# A nanobody against a Myb/SANT-like domain from Aphanomyces astaci

The starting design is a nanobody that lays its three CDR loops and part of its framework across a largely helical surface of a Myb/SANT-like domain-containing protein from Aphanomyces astaci. All structures and binding outcomes described here are computed, not measured.

Target sequence: MVLDAATPKAKAGKRKEKKASSETKRSVRWCDESVATLFRLRYDSHLAKRFESKNNAEKKTAYVMLAAELSVAMESDYSVAQVQDKVRKFDFVV

Starting nanobody: EVQVVESGGGLVQPGGSLRLSCAASGFSSSSSILIIGWYRQAPGNQHERVAIITLNGFAIYPDSVKGRFTISRDNAKNTGYLQMNSLKSEDTAVYYCATLIRDSRGDEYPYWGQGTQVTVSS

In silico complex, binder last:
């Protein structure tokens, strides 16, 4: 669907379906550097072209690679779920 | 409550320049704007990302505008800017500012402005 970006105030704050699972091992917190690195890897790296795929399986693989590369760069364990959630909050689906 | 407002659009000849501004307001001082981005949409086309800038100043551009457009931000004013040089007819579009804002609880939400028209025509 082509979304008119001028119209949607992207459903700010109304979606509560995203639940961070809390376990004995804690999720790594986001900081300004890790957010900047995430978006650099998403848009300005060898991974950027993988996100252009229309194949859902390839897109899922791209998120797995993104989480792995971010985790190496930050020396911290960022999950696929964390990465997916952060990118989707900013990306559009057309 | 949260508002994102674009300004600076207009009519310009090919080869000309425009500077767009994106003012964000309506959130507490403990909030932060993590990402400011500029997107554009021409009639009949999908949205195209033209620039993103992170809180610590890392800027990203697609090849279509690289070298001609420069995104910047003034964190003290909660304002982003898009300097557009060497404009072409193909740059004609409505330009939207998008933000990702982290609130005081650490929750993050996107906000968009209403858009500003840029028309490049001889």
């Amino acid at each position: 669907m082509v979304l008119d970006a001028a119209t949607p105030k992207a459903k700010a704050g109304k979606r509560k379906e995203k639940k961070a699972s809390s376990e004995t091992k804690r999720s790594v917190r986001w900081c300004d550097e890790s957010v900047a690195t995430l978006f650099r890897l998403r848009y300005d790296s060898h991974l950027a072209k993988r996100f252009e795929s229309k194949n859902n399986a390839e897109k899922k693989t791209a998120y797995v690679m993104l989480a792995a590369e971010l985790s190496v760069a930050m020396e911290s364990d960022y999950s696929v779920a964390q990465v997916q959630d952060k990118v989707r909050k900013f990306d559009f689906v057309v | 409550e949260v508002q994102v407002v674009e300004s600076g659009g207009g009519l310009v000849q090919p080869g000309g320049s425009l500077r767009l501004s994106c003012a964000a307001s309506g959130f507490s001082s403990s909030s932060s704007i993590l990402i400011i981005g500029w997107y554009r949409q021409a009639p009949g086309n999908q949205h195209e990302r033209v620039a993103i800038i992170t809180l610590n100043g890392f800027a990203i551009y697609p090849d279509s505008v690289k070298g001609r457009f420069t995104i910047s931000r003034d964190n003290a004013k909660n304002t982003g800017y898009l300097q557009m040089n060497s404009l072409k007819s193909e740059d004609t579009a409505v330009y939207y500012c998008a933000t990702l804002i982290r609130d005081s609880r650490g929750d993050e939400y996107p906000y968009w402005g209403q858009g500003t028209q840029v028309t490049v025509s001889s």

Residues are numbered sequentially along each chain, not by an antibody scheme. The binder's Ile35, Tyr39, Ile52, Leu100 and Trp112 cover an aromatic patch formed by the target's Phe39, Tyr43, Phe90 and Phe92. CDR2 follows the target from Asp32 to Asp44, while CDR3 makes salt bridges to target Asp32 and Lys86. Each design below is made from, and compared with, the best one so far, called the parent.

## CDR3 and the aromatic patch

The first design puts leucine in place of Ile35, which rests on target Phe39 and Phe90, and glutamate in place of Pro110, which lies against target Lys89. For this binder, the pair is predicted to hinder binding. The variant cannot be placed reliably on the target, so contacts offer no explanation. A glutamate near a lysine may look attractive, but proximity alone does not ensure a useful salt bridge.

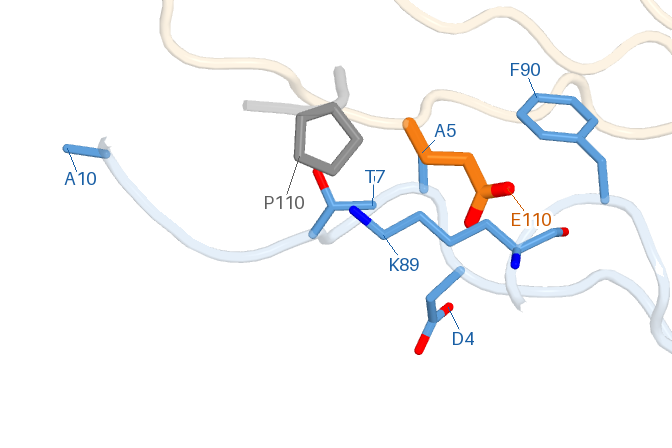
Glutamate in place of Pro110, with the old side chain gray, the new one orange and target residues, including Lys89 and Phe90, blue. Here and below, any dashes link polar atoms that lie close in one sampled model; the description keeps to bonds found in a majority of the models.

The next design has lysine in place of Arg102 and arginine in place of Glu108. In the parent, Arg102 pairs with target Asp32 while sitting near the like charge of target Lys86, and Glu108 leans on that lysine and forms a salt bridge with it. One would expect this variant to bind more weakly than the parent. Its position is uncertain, but reversing the charge at 108 plausibly turns an attraction into a repulsion.

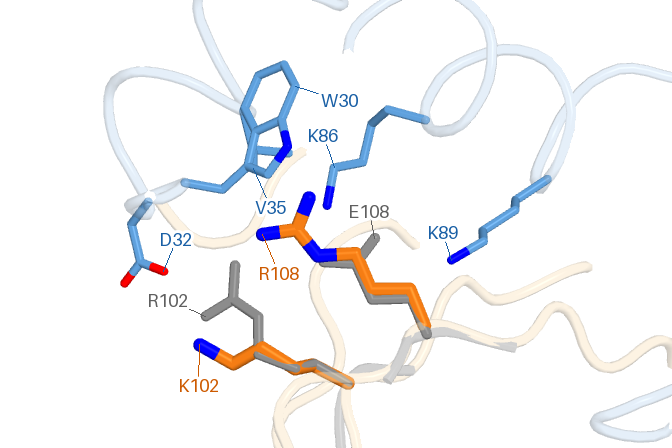
Lysine in place of Arg102 and arginine in place of Glu108, overlaid on the parent's pose near target Asp32, Lys86 and Lys89.

Tryptophan in place of Ile52 alters a contact with target Tyr43 and Phe90, and asparagine in place of Arg102 alters the partner of target Asp32. For these edits, the model expects binding to fall. No dependable arrangement emerges. The bulky indole may crowd the aromatic patch, and a neutral amide cannot keep the salt bridge, but the two effects cannot be separated.

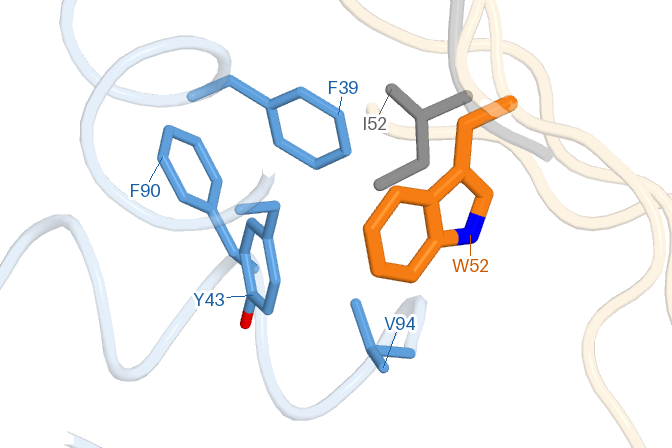
Tryptophan in place of Ile52, with target Phe39, Tyr43, Phe90 and Val94.

Lysine in place of Arg102, opposite target Asp32, now comes with isoleucine in place of Pro110, the neighbour of target Lys89. This yields a binder predicted to grip less firmly than the parent. Its contacts are unresolved. Net charge is unchanged, so the loss may reflect the shape of arginine's guanidinium group or the restraint that proline imposes on the loop.

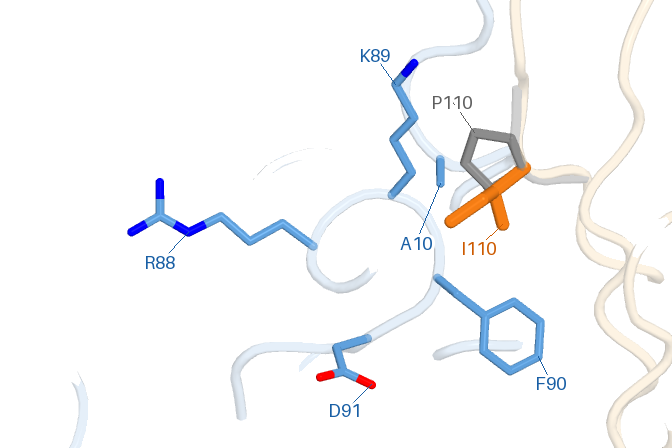
Isoleucine in place of Pro110, overlaid on the parent's pose near target Arg88, Lys89 and Phe90.

Another design combines leucine in place of Ile35, on target Phe39 and Phe90, with glycine in place of Arg102, the partner of target Asp32. Predicted affinity is about level, and the parent stays. Leucine keeps both aromatic contacts, while glycine makes no lasting contact. The binder shifts, and its Ser104 now touches target Cys31, hydrogen-bonds to Asp32 and makes a backbone hydrogen bond with Lys86. These gains may offset the missing salt bridge.

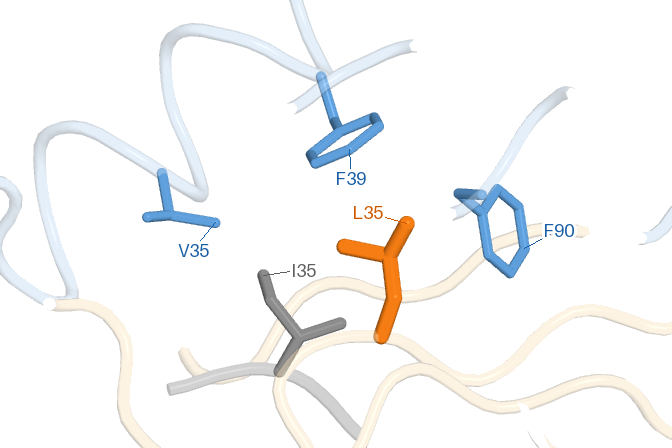
Leucine in place of Ile35, with target Val35, Phe39 and Phe90.

Leucine in place of Ala98 and phenylalanine in place of Thr99 enlarge the base of CDR3, where both old residues graze target Phe90 and Ala98 also brushes Phe92. Engineered into the parent, these edits are predicted to loosen binding. The complex has no trustworthy geometry, although one possibility is that there is too little room for the larger side chains.

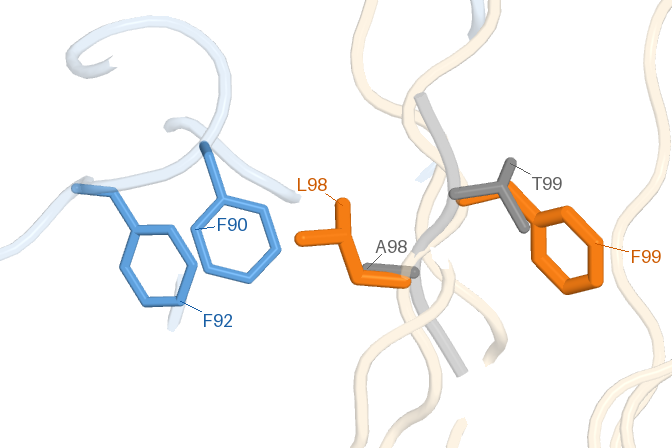
Leucine in place of Ala98 and phenylalanine in place of Thr99, with target Phe90 and Phe92.

Threonine in place of Leu34 accompanies aspartate in place of Glu108. Leu34 only just reaches target Asp32, whereas Glu108 lies along target Lys86 and pairs with its charge. For this binder, the edits are predicted to help binding, and both pass into the new parent. The nanobody settles differently, with Thr34 making no stable contact. Asp108 retains the salt bridge and adds a backbone hydrogen bond with target Lys89. The shorter acid may draw the loop closer, though an indirect contribution from Thr34 cannot be excluded.

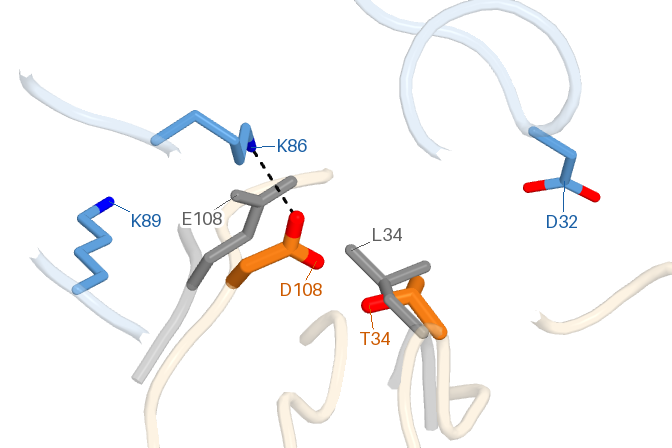
Threonine in place of Leu34 and aspartate in place of Glu108, with target Asp32, Lys86 and Lys89.

The following design carries phenylalanine in place of Ile52 and valine in place of Ala98. Both old residues contact target Phe90 in this parent, and Ile52 also meets target Tyr43. One would expect the variant to bind more weakly. Val98 stays on Phe90, but Phe52 trades that contact for target Phe39 while keeping Tyr43. An aromatic patch does not necessarily favor another ring: isoleucine may fit it better, or the extra bulk at 98 may carry the cost.

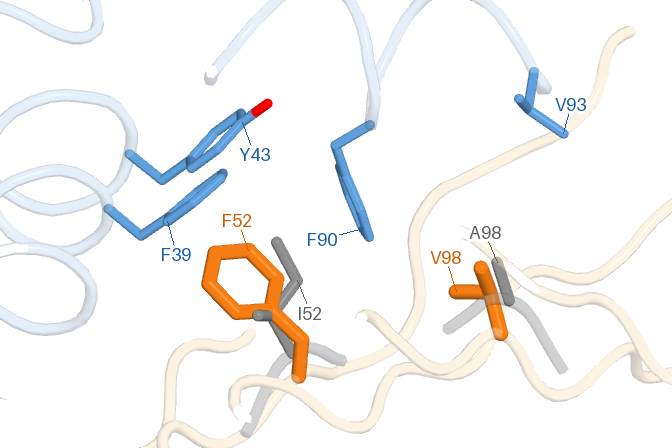
Phenylalanine in place of Ile52 and valine in place of Ala98, with target Phe39, Tyr43, Phe90 and Val93.

## CDR2 along the target helix

Leucine in place of Thr54 changes the residue over target Ala36, and tyrosine in place of Phe58 changes the ring against target Arg40 and Asp44. Here the model expects binding to rise, and this design becomes the parent. Leu54 reaches Arg40 as well as Ala36, and Tyr58 preserves the ring's packing while hydrogen-bonding to Asp44. Either gain could outweigh the loss of a contact that binder Ile35 makes with target Val35 in the previous parent.

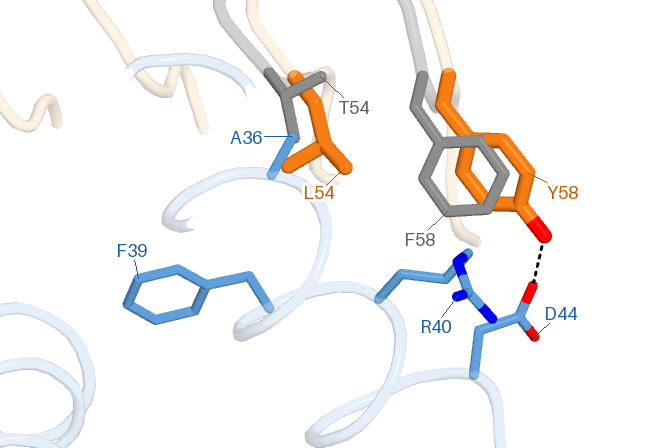
Leucine in place of Thr54 and tyrosine in place of Phe58, with target Ala36, Phe39, Arg40 and Asp44.

Next come arginine in place of Tyr58, which engages target Arg40 and Asp44, and glutamate in place of Gly106, which has no regular partner. The result is a binder predicted to grip less firmly than the parent. Yet salt bridges form at both sites, from Arg58 to target Asp44 and from Glu106 to target Arg29. Arg58 also lies against the positive Arg40, and that repulsion, together with the loss of the ring, may cost more than the new pairs return.

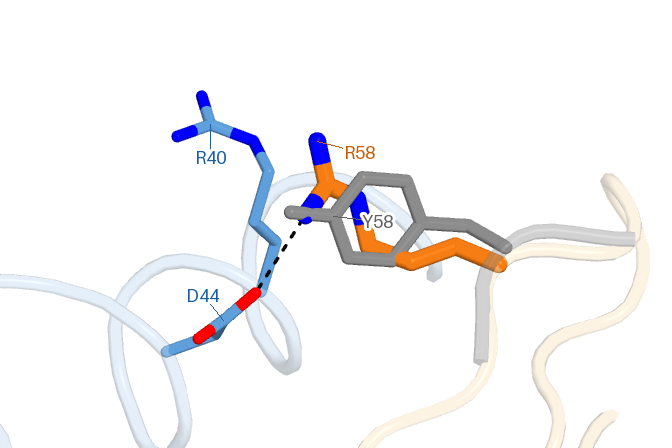
Arginine in place of Tyr58, with target Arg40 and Asp44.

Proline in place of Gly37 is paired with arginine in place of Leu54. The glycine makes only glancing contact with target Phe90, and the leucine spans target Ala36 and Arg40. Predicted affinity drops sharply. With no credible placement to inspect, the reasons are conjecture: proline may distort the strand leaving CDR1, and arginine may be repelled by Arg40.

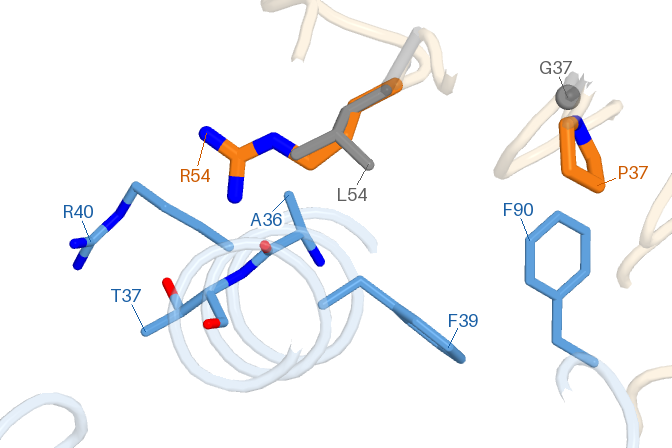
Proline in place of Gly37 and arginine in place of Leu54, overlaid on the parent's pose near target Ala36, Arg40 and Phe90.

A further design has leucine in place of Gly37, at the edge of target Phe90, and glutamate in place of Leu55, which rests on target Asp32. Built into the parent, these edits are predicted to loosen binding greatly. The new contacts cannot be assigned, but glutamate would bring one acid beside another. Since both designs that replace Gly37 fare so poorly, that position may also lack room for a side chain, although neither tests it alone.

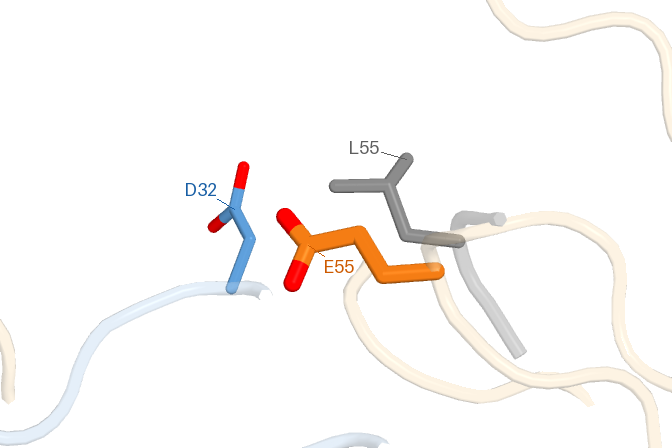
Glutamate in place of Leu55, with target Asp32.

## The hydrophobic centre and its rim

Threonine in place of Ile35 comes with valine in place of Ala98. In this parent, Ile35 contacts target Phe39 and Phe90, and Ala98 contacts target Val93. For this binder, the pair is expected to hinder binding. Both new residues touch Phe90, but position 35 loses Phe39. The nanobody moves, bringing its Leu54 onto target Phe39 and its Pro110 onto target Lys89. A smaller, polar residue probably covers the aromatic rings less well, though Val98 may share the blame.

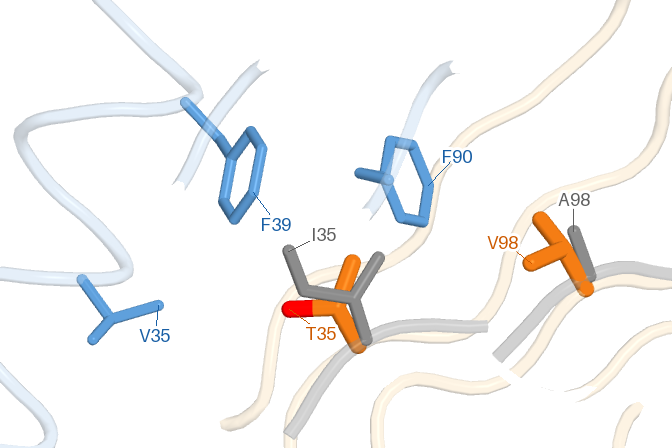
Threonine in place of Ile35 and valine in place of Ala98, with the parent overlaid on the new pose near target Val35, Phe39 and Phe90.

Valine in place of Ile60 shortens a side chain lying on target Tyr43 and Asp44. With it comes asparagine in place of Arg102, which here touches target Cys31 and pairs with Asp32. One would expect weaker binding than the parent's. In the shifted complex, Val60 keeps both neighbours, while Asn102 scarcely reaches Asp32. The lost salt bridge is the likelier cause, with no sign of the compensation from Ser104 that accompanies glycine at this position.

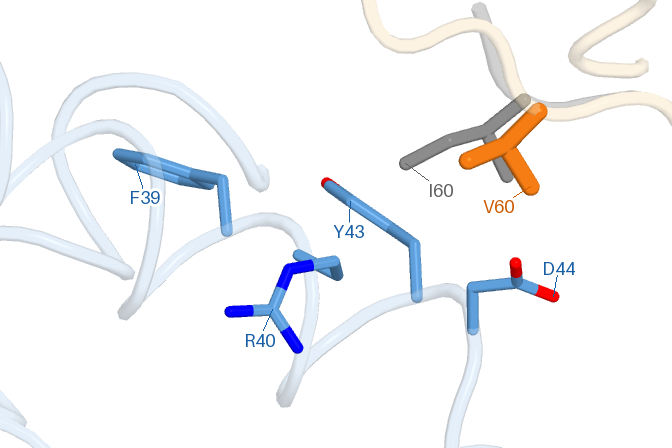
Valine in place of Ile60, with target Phe39, Arg40, Tyr43 and Asp44.

Tyrosine in place of Ser32 is combined with proline in place of Leu54. The serine has no persistent contact, and the leucine covers target Ala36 and Arg40. The model expects binding to rise, and both edits are carried forward. Binder Tyr32 lies against target Asp32 and hydrogen-bonds to it, while Pro54 keeps only Ala36. As the nanobody adjusts, its Ile35 regains target Val35 and its Arg102 comes near the like charge of target Lys86. The tyrosine's reach is a plausible source of the gain, and proline may also help by stiffening CDR2.

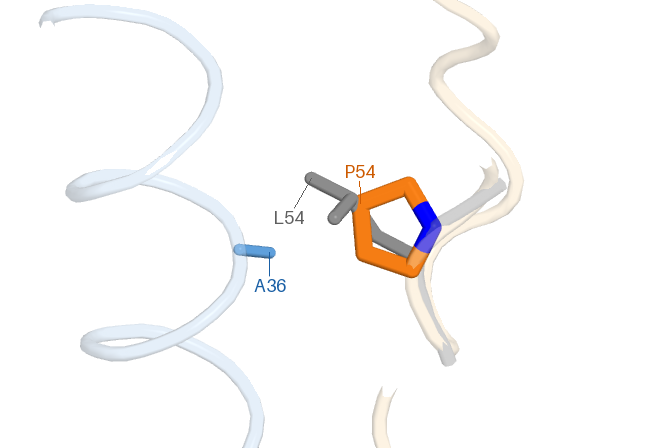
Proline in place of Leu54, with the parent overlaid on the new pose beside target Ala36.

Histidine in place of Asn56 and phenylalanine in place of Ala98 introduce rings where the parent meets target Ala36 and Phe90, respectively. This yields a binder predicted to grip far less firmly. No convincing pose is found. Crowding at 98 would fit the other designs that enlarge this residue, but the histidine could also contribute.

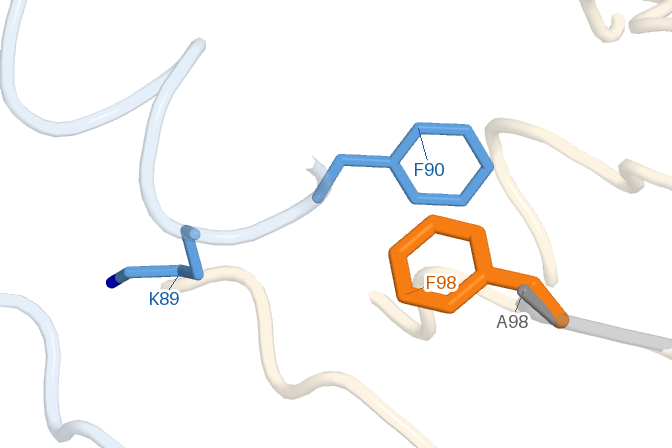
Phenylalanine in place of Ala98, overlaid on the parent's pose near target Lys89 and Phe90.

## The interface as a whole

The best design of the series has tyrosine in place of Ser32, threonine in place of Leu34, proline in place of Thr54, tyrosine in place of Phe58 and aspartate in place of Glu108. It is predicted to bind far better than the starting design, and its interface is modelled with moderate confidence.

Final nanobody: EVQVVESGGGLVQPGGSLRLSCAASGFSSSSYITIIGWYRQAPGNQHERVAIIPLNGYAIYPDSVKGRFTISRDNAKNTGYLQMNSLKSEDTAVYYCATLIRDSRGDDYPYWGQGTQVTVSS

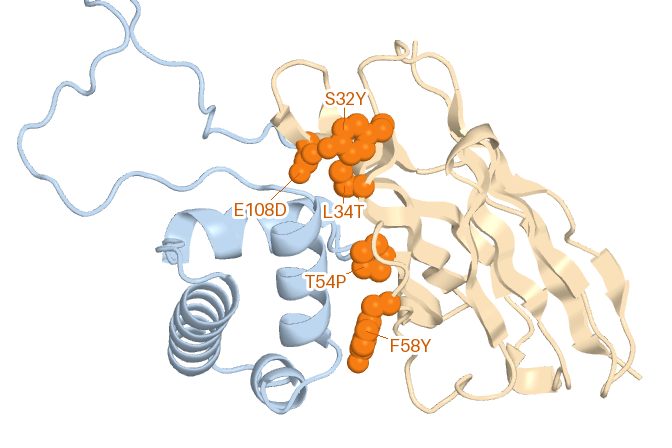
The whole final complex, with the target pale blue, the binder pale orange and the side chains that differ from the start shown as orange spheres.

The predictions favor a hydrophobic centre of moderate bulk. Aliphatic side chains at binder positions 35, 52 and 100 cover the target's Phe39, Tyr43 and Phe90, while the framework's Tyr39, His47, Tyr96 and Trp112 gather around target Phe92. Over target Ala36, proline or leucine at 54 features in the favored designs.

Around that centre, the predictions favor matched polar partners: tyrosines at binder positions 32 and 58 to hydrogen-bond with target Asp32 and Asp44, a short acid at 108 for target Lys86, and arginine at 102 for target Asp32 unless other contacts replace it. They argue for keeping the binder's Gly37, Ala98 and Pro110, and against large rings at 52, a polar residue at 35, positive charge facing target Arg40 or at 108, and an acid facing target Asp32. Because every design carries two edits, each of these preferences is an inference from paired changes.